# Shaping a nanobody against a TusA family sulfurtransferase

A tyrosine sits in a strand near the N-terminus of the target, a TusA family sulfurtransferase from Mannheimia. With its broad aromatic ring and polar hydroxyl, it is the most distinctive residue of the site explored here.

Target sequence: MKYSLDLTGYSCPLPLLMAKKAMTDLKKGDYLTILLNKQSSLADFELLAQEQSWIVEIIEQAVENRVNFTK

Starting nanobody (VHH): QVQLVESGGGLVQAGGSLRLSCAASGRTLSNYNMGWYRQAPGKQRELVAAITSIGLPIYGDFVKGRFTISRGNAKNTVYLQMNSLSVEDTAVYYCAATRERSGFIIPIEPEDMDYWGQGTQVTVSS

Here is the predicted structure of the unmutated complex.
Amino acid sequence: MKYSLDLTGYSCPLPLLMAKKAMTDLKKGDYLTILLNKQSSLADFELLAQEQSWIVEIIEQAVENRVNFTK
Amino acid sequence: QVQLVESGGGLVQAGGSLRLSCAASGRTLSNYNMGWYRQAPGKQRELVAAITSIGLPIYGDFVKGRFTISRGNAKNTVYLQMNSLSVEDTAVYYCAATRERSGFIIPIEPEDMDYWGQGTQVTVSS
């Protein structure tokens, strides 16, 4: 399944913690799009994906950034 | 066994506002995500907005802050406030619901919805 999670209203460290919790609830092959404000660290999300062996895609946009995880 | 009934559609001038409502009957949807999809002629059904049982929303990219989804206290009704409407918003708007897996992530694909309404037409004139 494909899911979405809007974290643009949250500040460090909540976006990373909430994203990790959300991915724990997913099954192998599930896909999550995470919306982040520009103040959230994209590098932390890349590191999380590497540690967990998730596939990650980063999309930077003018108002918000997106992180796509595949479990 | 569940019926979703939309209301509030109609004709509106560009720049105007409409409020859509969707009521569920047959059972309580307290553990369901609810939301709105739209389909213009010749296009695929696309996500407008969805909201979890605890009130966490998501929006399609084209919404750009113009629409607000909300959910009634009993969790069987969902609303879509649509402001600053343009001709491109003309479509049939469908209410949809799917069982939650968790309280804050929302399935986005039309194929993953458990229930659909019959749709309500929104027409925006220039």

Every structure and every change in binding described here comes from computation, and none has been measured. Each candidate makes one or two swaps in the template, the best design so far. Residues are numbered sequentially along each chain, without an antibody numbering scheme.

## The hydrophobic stretch of CDR3

The first candidate carries I108→L in the binder's CDR3 loop, and predicted affinity falls. Leucine keeps the size of isoleucine but moves its branch away from the backbone. Neither design can be placed reliably on the target, so contacts offer no explanation.

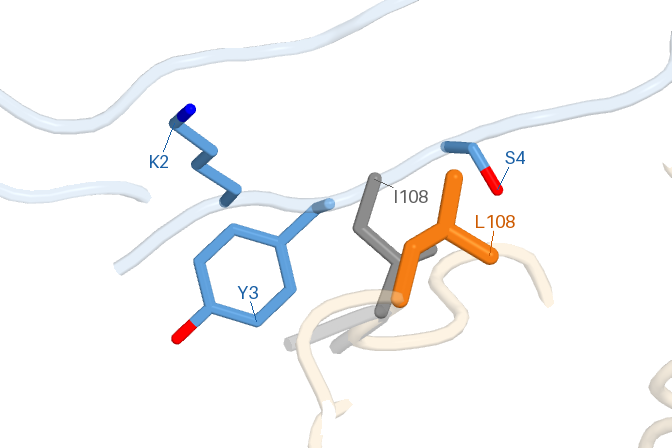
The binder's I108→L swap, with the old side chain in gray, the new one in orange and target residues K2, Y3 and S4 in blue. Each close-up shows one of several predicted models, with close polar atoms joined by dashes; the text counts only contacts that most of the models share.

Pairing P107→I with I108→F has a negative predicted effect. One swap removes proline's restraint on the loop, and the other adds an aromatic ring. The binding geometry is still uncertain, and the starting design remains the template.

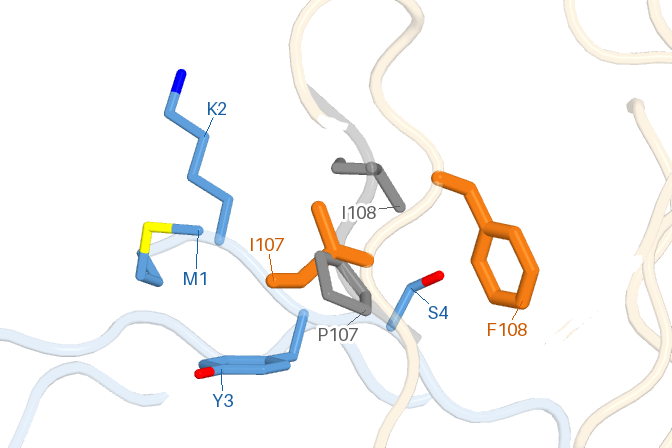
P107→I and I108→F beside target M1, K2, Y3 and S4.

With F104→M, the nanobody is more likely to bind, by the model. A credible arrangement now emerges, with the binder's M104 resting against M18, K21 and A22 of a target helix. A flexible, unbranched chain may fit among these residues more easily than a rigid ring. This candidate becomes the template.

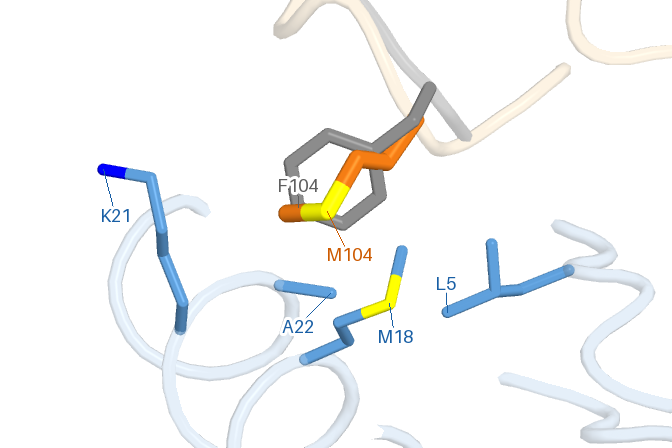
F104→M with target L5, M18, K21 and A22.

S102→H is predicted to destabilize the complex. The template's serine only grazes target D25, and with histidine the nanobody no longer has a dependable placement. The ring may be too large for this part of the loop, so serine stays.

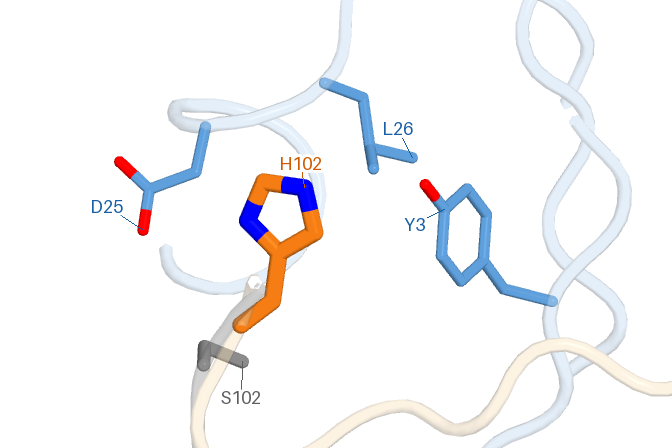
S102→H near target Y3, D25 and L26.

After I105→L, predicted affinity is essentially unchanged. Isoleucine lies against target Y3, L5, L26 and L32. Leucine trades L5 for the target's A22 and D25, while binder L56 in CDR2 gains contact with target Y10. The two isomers seem to serve about equally well, and the template keeps I105.

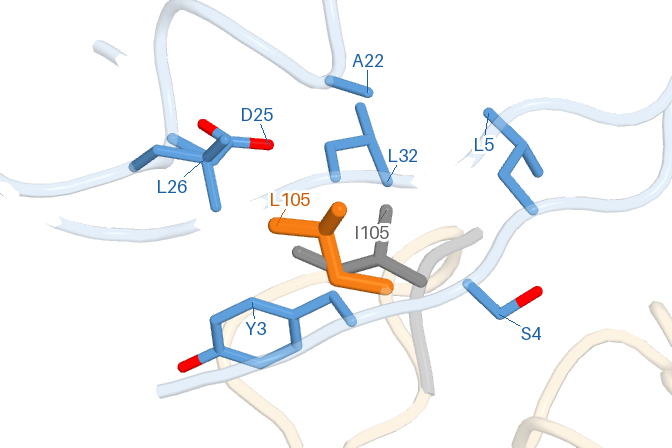
I105→L among target Y3, S4, L5, A22, D25, L26 and L32.

## CDR2 and CDR3 along the target's first strand

Combining I58→N in CDR2 with I105→W in CDR3 makes predicted affinity fall sharply. Binder I58 had leaned on target S4, and I105 on the tyrosine and leucines nearby, but the candidate has no clear binding geometry. Either the loss of a nonpolar side chain or the bulk of tryptophan could be responsible.

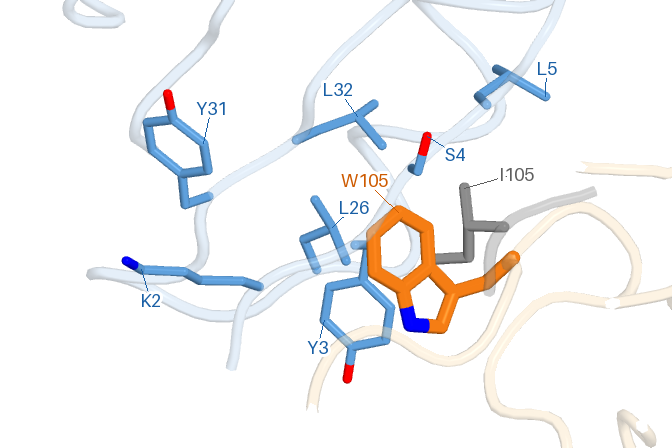
I105→W, laid onto the earlier design's pose, with target K2, Y3, S4, L5, L26, Y31 and L32.

When I105→W comes with I108→E, the predicted effect is strongly negative. In the template, I108 touches target K2 and S4 and forms a backbone hydrogen bond with K2. Glutamate might seem a natural partner for that lysine, yet this candidate cannot be placed with confidence. Tryptophan is common to both pairs, which makes it a suspect, although it is never tested alone.

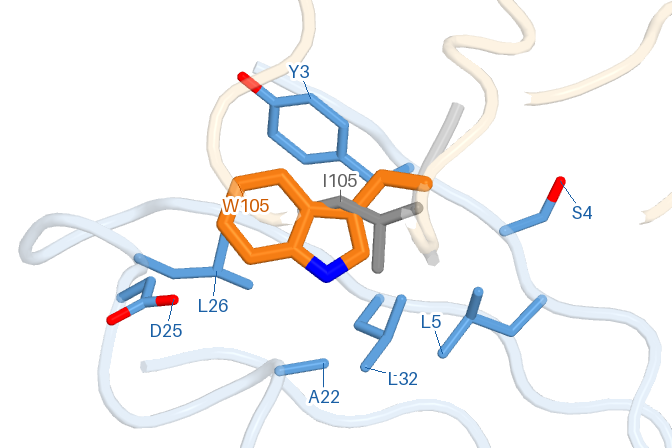
I105→W with target Y3, S4, L5, A22, D25, L26 and L32.

The next candidate carries I105→A and I108→V, and predicted affinity rises sharply. Alanine retains only the contact with target Y3, while valine preserves the backbone bond to target K2 and the contacts with K2 and S4. Elsewhere, binder L56, I58 and R101 gain contacts with target M18, L5 and M1, respectively. R101 gives up hydrogen bonds to target Y3 and the D25 backbone, along with a salt bridge to D30.

Smaller side chains may let both loops settle into a fit that outweighs the lost polar bonds. Neither swap can take the credit alone, and both enter the template.

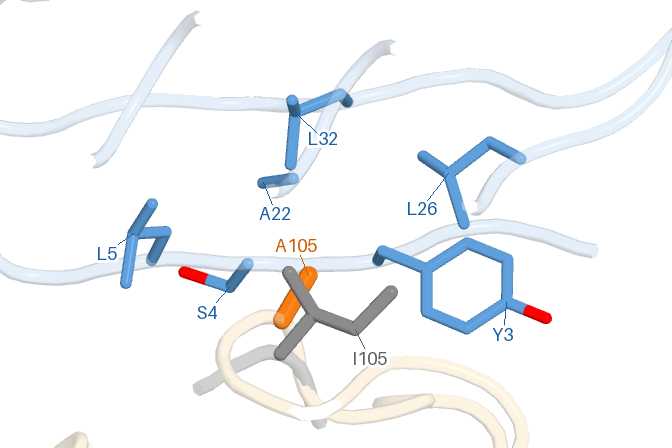
I105→A with target Y3, S4, L5, A22, L26 and L32.

M104→F together with A105→T leaves the nanobody far less likely to bind, by the model. The template's M104 spans target L5, M18 and K21, and its A105 meets target Y3. With a ring and a branched polar residue in their places, the placement becomes uncertain, perhaps through crowding.

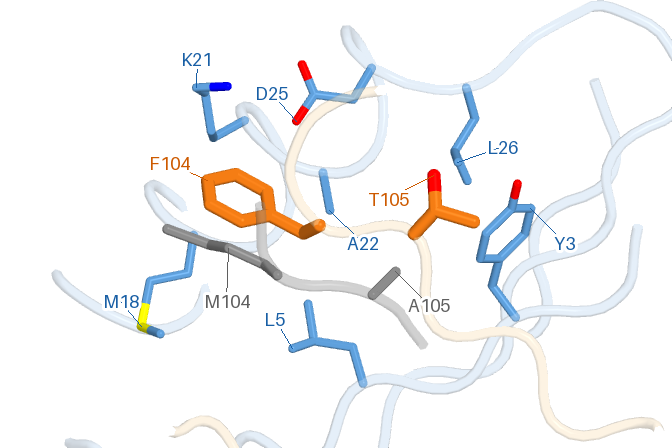
M104→F and A105→T, laid onto the earlier design's pose, with target Y3, L5, M18, K21, A22, D25 and L26.

Y59→R in CDR2 and R101→E in CDR3 are together predicted to destabilize the complex severely. Beforehand, binder Y59 brushes target D6 and binder R101 lies against target M1. Afterwards there is no trustworthy arrangement. Arginine near D6 looks attractive, but glutamate at binder position 101 could be repelled by the target's D25 and D30. The two effects cannot be separated, and neither swap is kept.

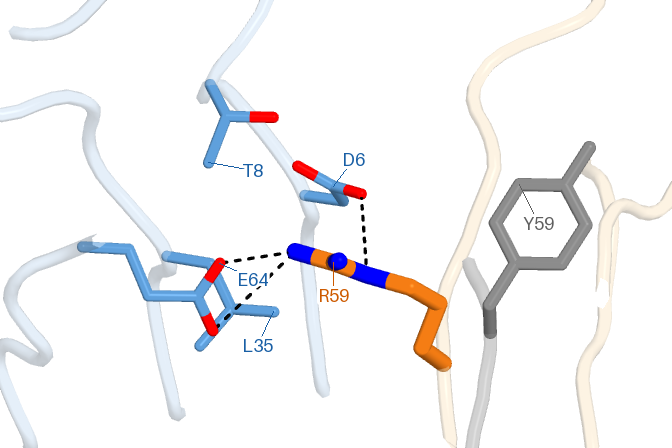
Y59→R with target D6, T8, L35 and E64.

For E100→G in CDR3, the predicted effect is negative. The glutamate has no lasting target contact, and glycine only skims target Y3, but other binder residues shift. I58 moves from target L5 to D6, and R101 leaves target M1 for K27 and a backbone hydrogen bond to Y3. A residue without contacts may still help shape a loop, which glycine could loosen.

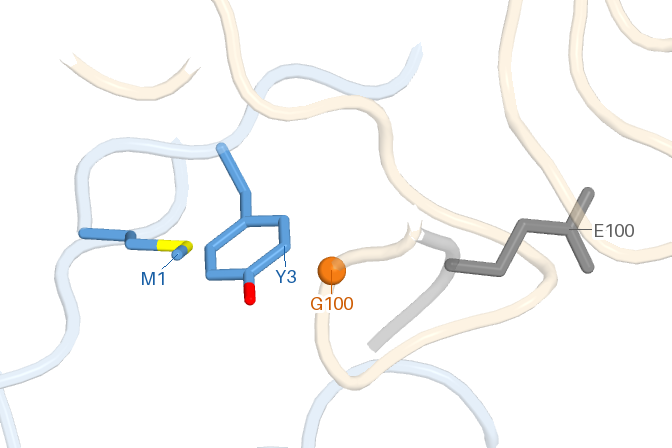
E100→G, with the old binder laid onto the new pose, near target M1 and Y3.

Predicted affinity drops steeply with L56→W in CDR2 and V108→H in CDR3. Tryptophan keeps leucine's contact with target M18 and adds L5, L7 and Y10. Histidine retains the backbone bond to target K2, shifts its packing from K2 to Y3 and adds a hydrogen bond to S4. However, binder I58 and M104 both lose target L5, with M104 gaining A22, and binder R101 moves from target M1 to K27. The new contacts apparently come at the expense of a better overall fit.

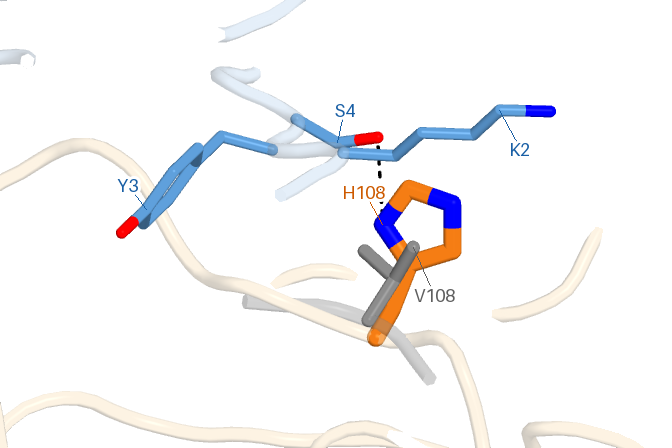
V108→H beside target K2, Y3 and S4.

## The far end of CDR3 and the target's N-terminus

E109→D with P110→A is predicted to stabilize the complex. The shorter aspartate touches target K2 more lightly than glutamate did, and binder position 110 has no steady partner either way. Binder S102 now rests against target D25. These contacts do not fully explain the gain, though removing proline may let the loop relax. Both swaps join the template.

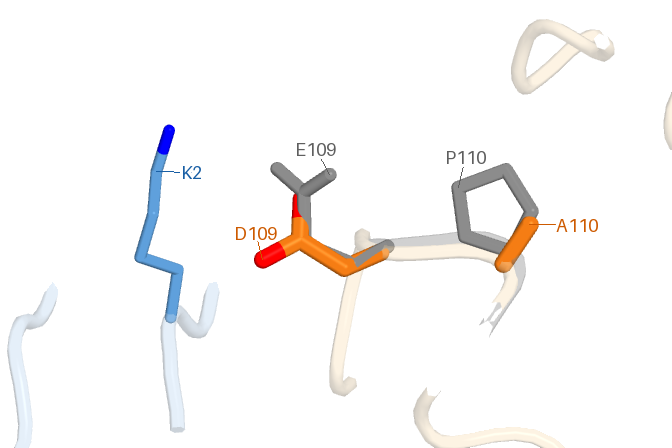
E109→D and P110→A with target K2.

The D112→M candidate is less likely to bind, by the model. Methionine meets target M1 just as aspartate did, but binder R101 and P107 both lose their contact with it. The longer side chain may displace its neighbours, so a more hydrophobic partner for M1 is not automatically a better one.

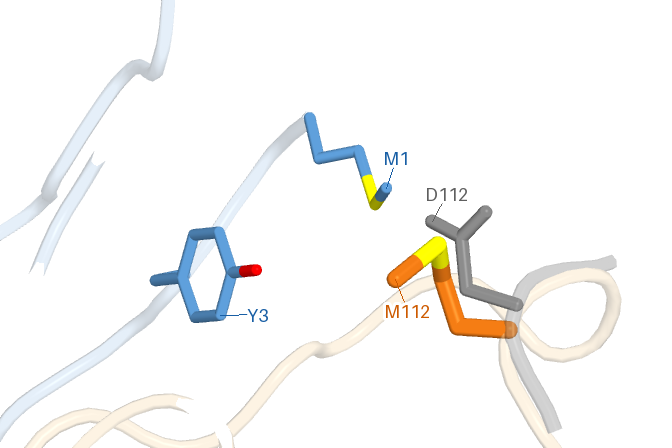
D112→M near target M1 and Y3.

R101→G plus V108→Y has a large negative predicted effect. The template's R101 lies against target M1 and Y3, though close to the like charge of K27. Glycine removes that charge but makes only faint contact with target Y3, D25 and L26. The new tyrosine covers target K2, Y3 and S4 without valine's backbone bond to K2. Binder I58 also loses target L5, while M104 gains target A22. Lost packing and disturbed backbone pairing are both plausible causes.

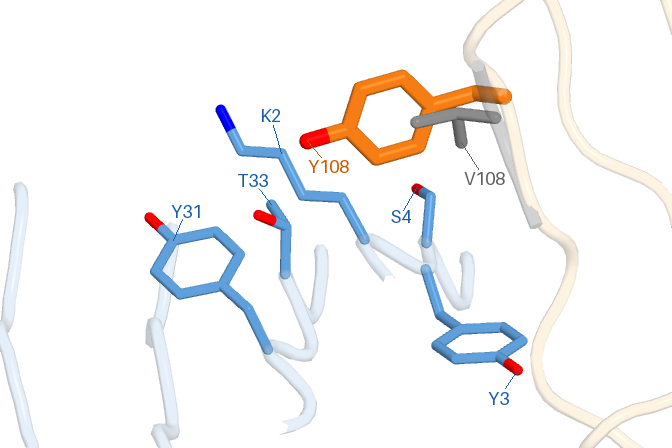
V108→Y with target K2, Y3, S4, Y31 and T33.

## Across the target's strand and helix

With M104→F and P107→I, predicted affinity falls. Phenylalanine meets the same target residues as methionine, L5, M18 and K21, and isoleucine keeps proline's contacts with target M1 and Y3. The partners alone therefore do not explain the loss, although it agrees with the earlier preference for methionine at binder position 104.

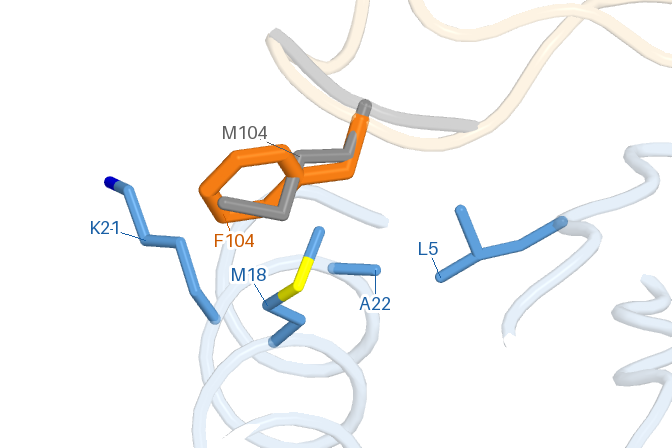
M104→F with target L5, M18, K21 and A22.

Reversing a charge through D109→K is predicted to destabilize the complex. Either side chain makes only glancing contact with target K2. Binder L56 and M104 gain packing against target Y10 and A22, respectively, but repulsion between the new lysine and target K2 may outweigh it. The template keeps aspartate.

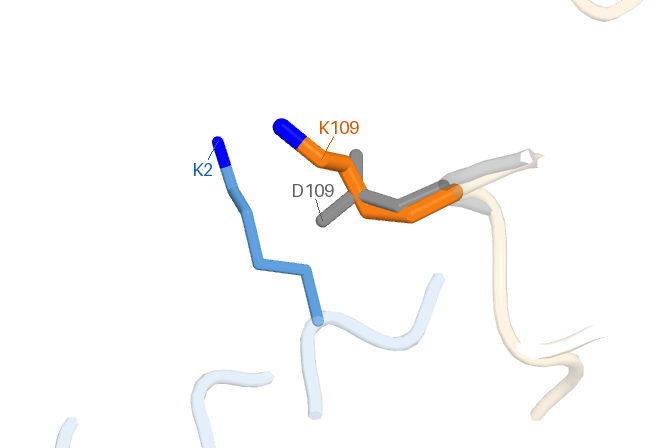
D109→K beside target K2.

I106→V removes a single methylene from CDR3, and the nanobody becomes far less likely to bind, by the model. The backbone hydrogen bond to target S4 survives, so the changes lie elsewhere. Binder I58 loses target L5, R101 exchanges target M1 for K27 and a salt bridge with D30, and M104 gains target A22. Isoleucine may brace the loop in a way that valine cannot.

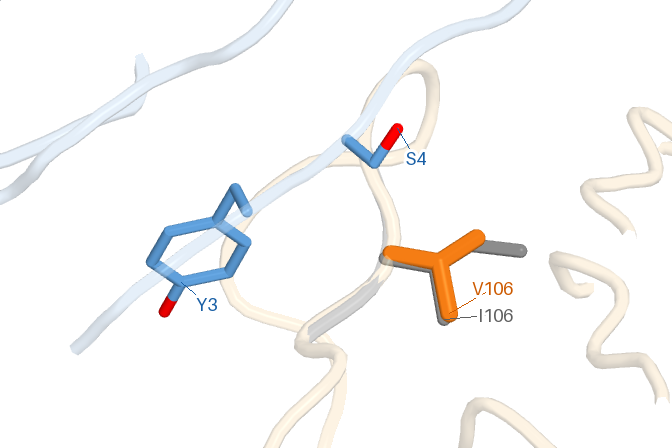
I106→V with target Y3 and S4.

A candidate with L56→V and M104→I shows a steep fall in predicted affinity. In CDR2, leucine's light contacts with target Y10 and M18 give way to an equally light one with L5. The new isoleucine keeps methionine's partners and adds target A22, while binder I58 loses target L5. Both swaps put a branch next to the backbone, which may hinder the fit, and neither is kept.

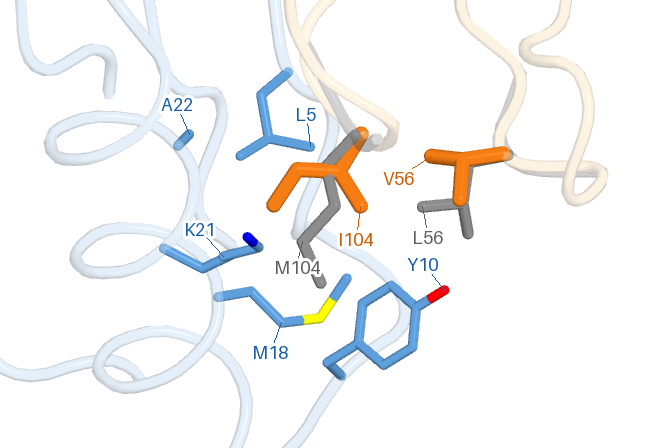
M104→I and L56→V with target L5, Y10, M18, K21 and A22.

## The whole interface

The best design carries F104→M, I105→A, I108→V, E109→D and P110→A. By the model, it is far more likely to bind than the starting nanobody, and its interface is predicted with moderate confidence.

Final sequence: QVQLVESGGGLVQAGGSLRLSCAASGRTLSNYNMGWYRQAPGKQRELVAAITSIGLPIYGDFVKGRFTISRGNAKNTVYLQMNSLSVEDTAVYYCAATRERSGMAIPVDAEDMDYWGQGTQVTVSS

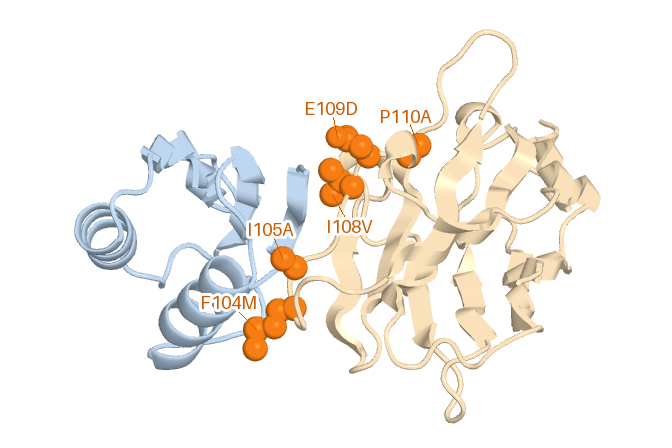
The whole final complex, with the target in pale blue, the binder in pale orange and side chains that differ from the start as orange spheres.

The predictions favor a binder whose CDR3 pairs with the target's first strand, through backbone hydrogen bonds from binder I106 to target S4 and from binder V108 to target K2. Around this pairing, binder R101, P107 and D112 gather at target M1, with R101 and P107 also meeting Y3. Binder I58 covers target S4 and L5, S102 rests on target D25, and framework D61 forms a salt bridge with target R66.

On the binder, single swaps support flexible methionine at 104 against the helix, isoleucine at 106, small serine at 102, and acidic residues at 100, 109 and 112. Alanine at 105 with valine at 108 is favored as a pair, as is aspartate at 109 with alanine at 110.

The predictions disfavor phenylalanine at 104, lysine at 109 and glycine at 100. Aromatic residues at 105 or 108 and replacements for R101 also fare poorly, though only in paired swaps. Extra contacts are no guarantee: several candidates with lower predicted affinity gain some while binder I58 slips from target L5 or binder R101 leaves target M1. What this target appears to want is compact nonpolar side chains along its strand, on a loop shaped to let CDR2 and CDR3 sit against it together.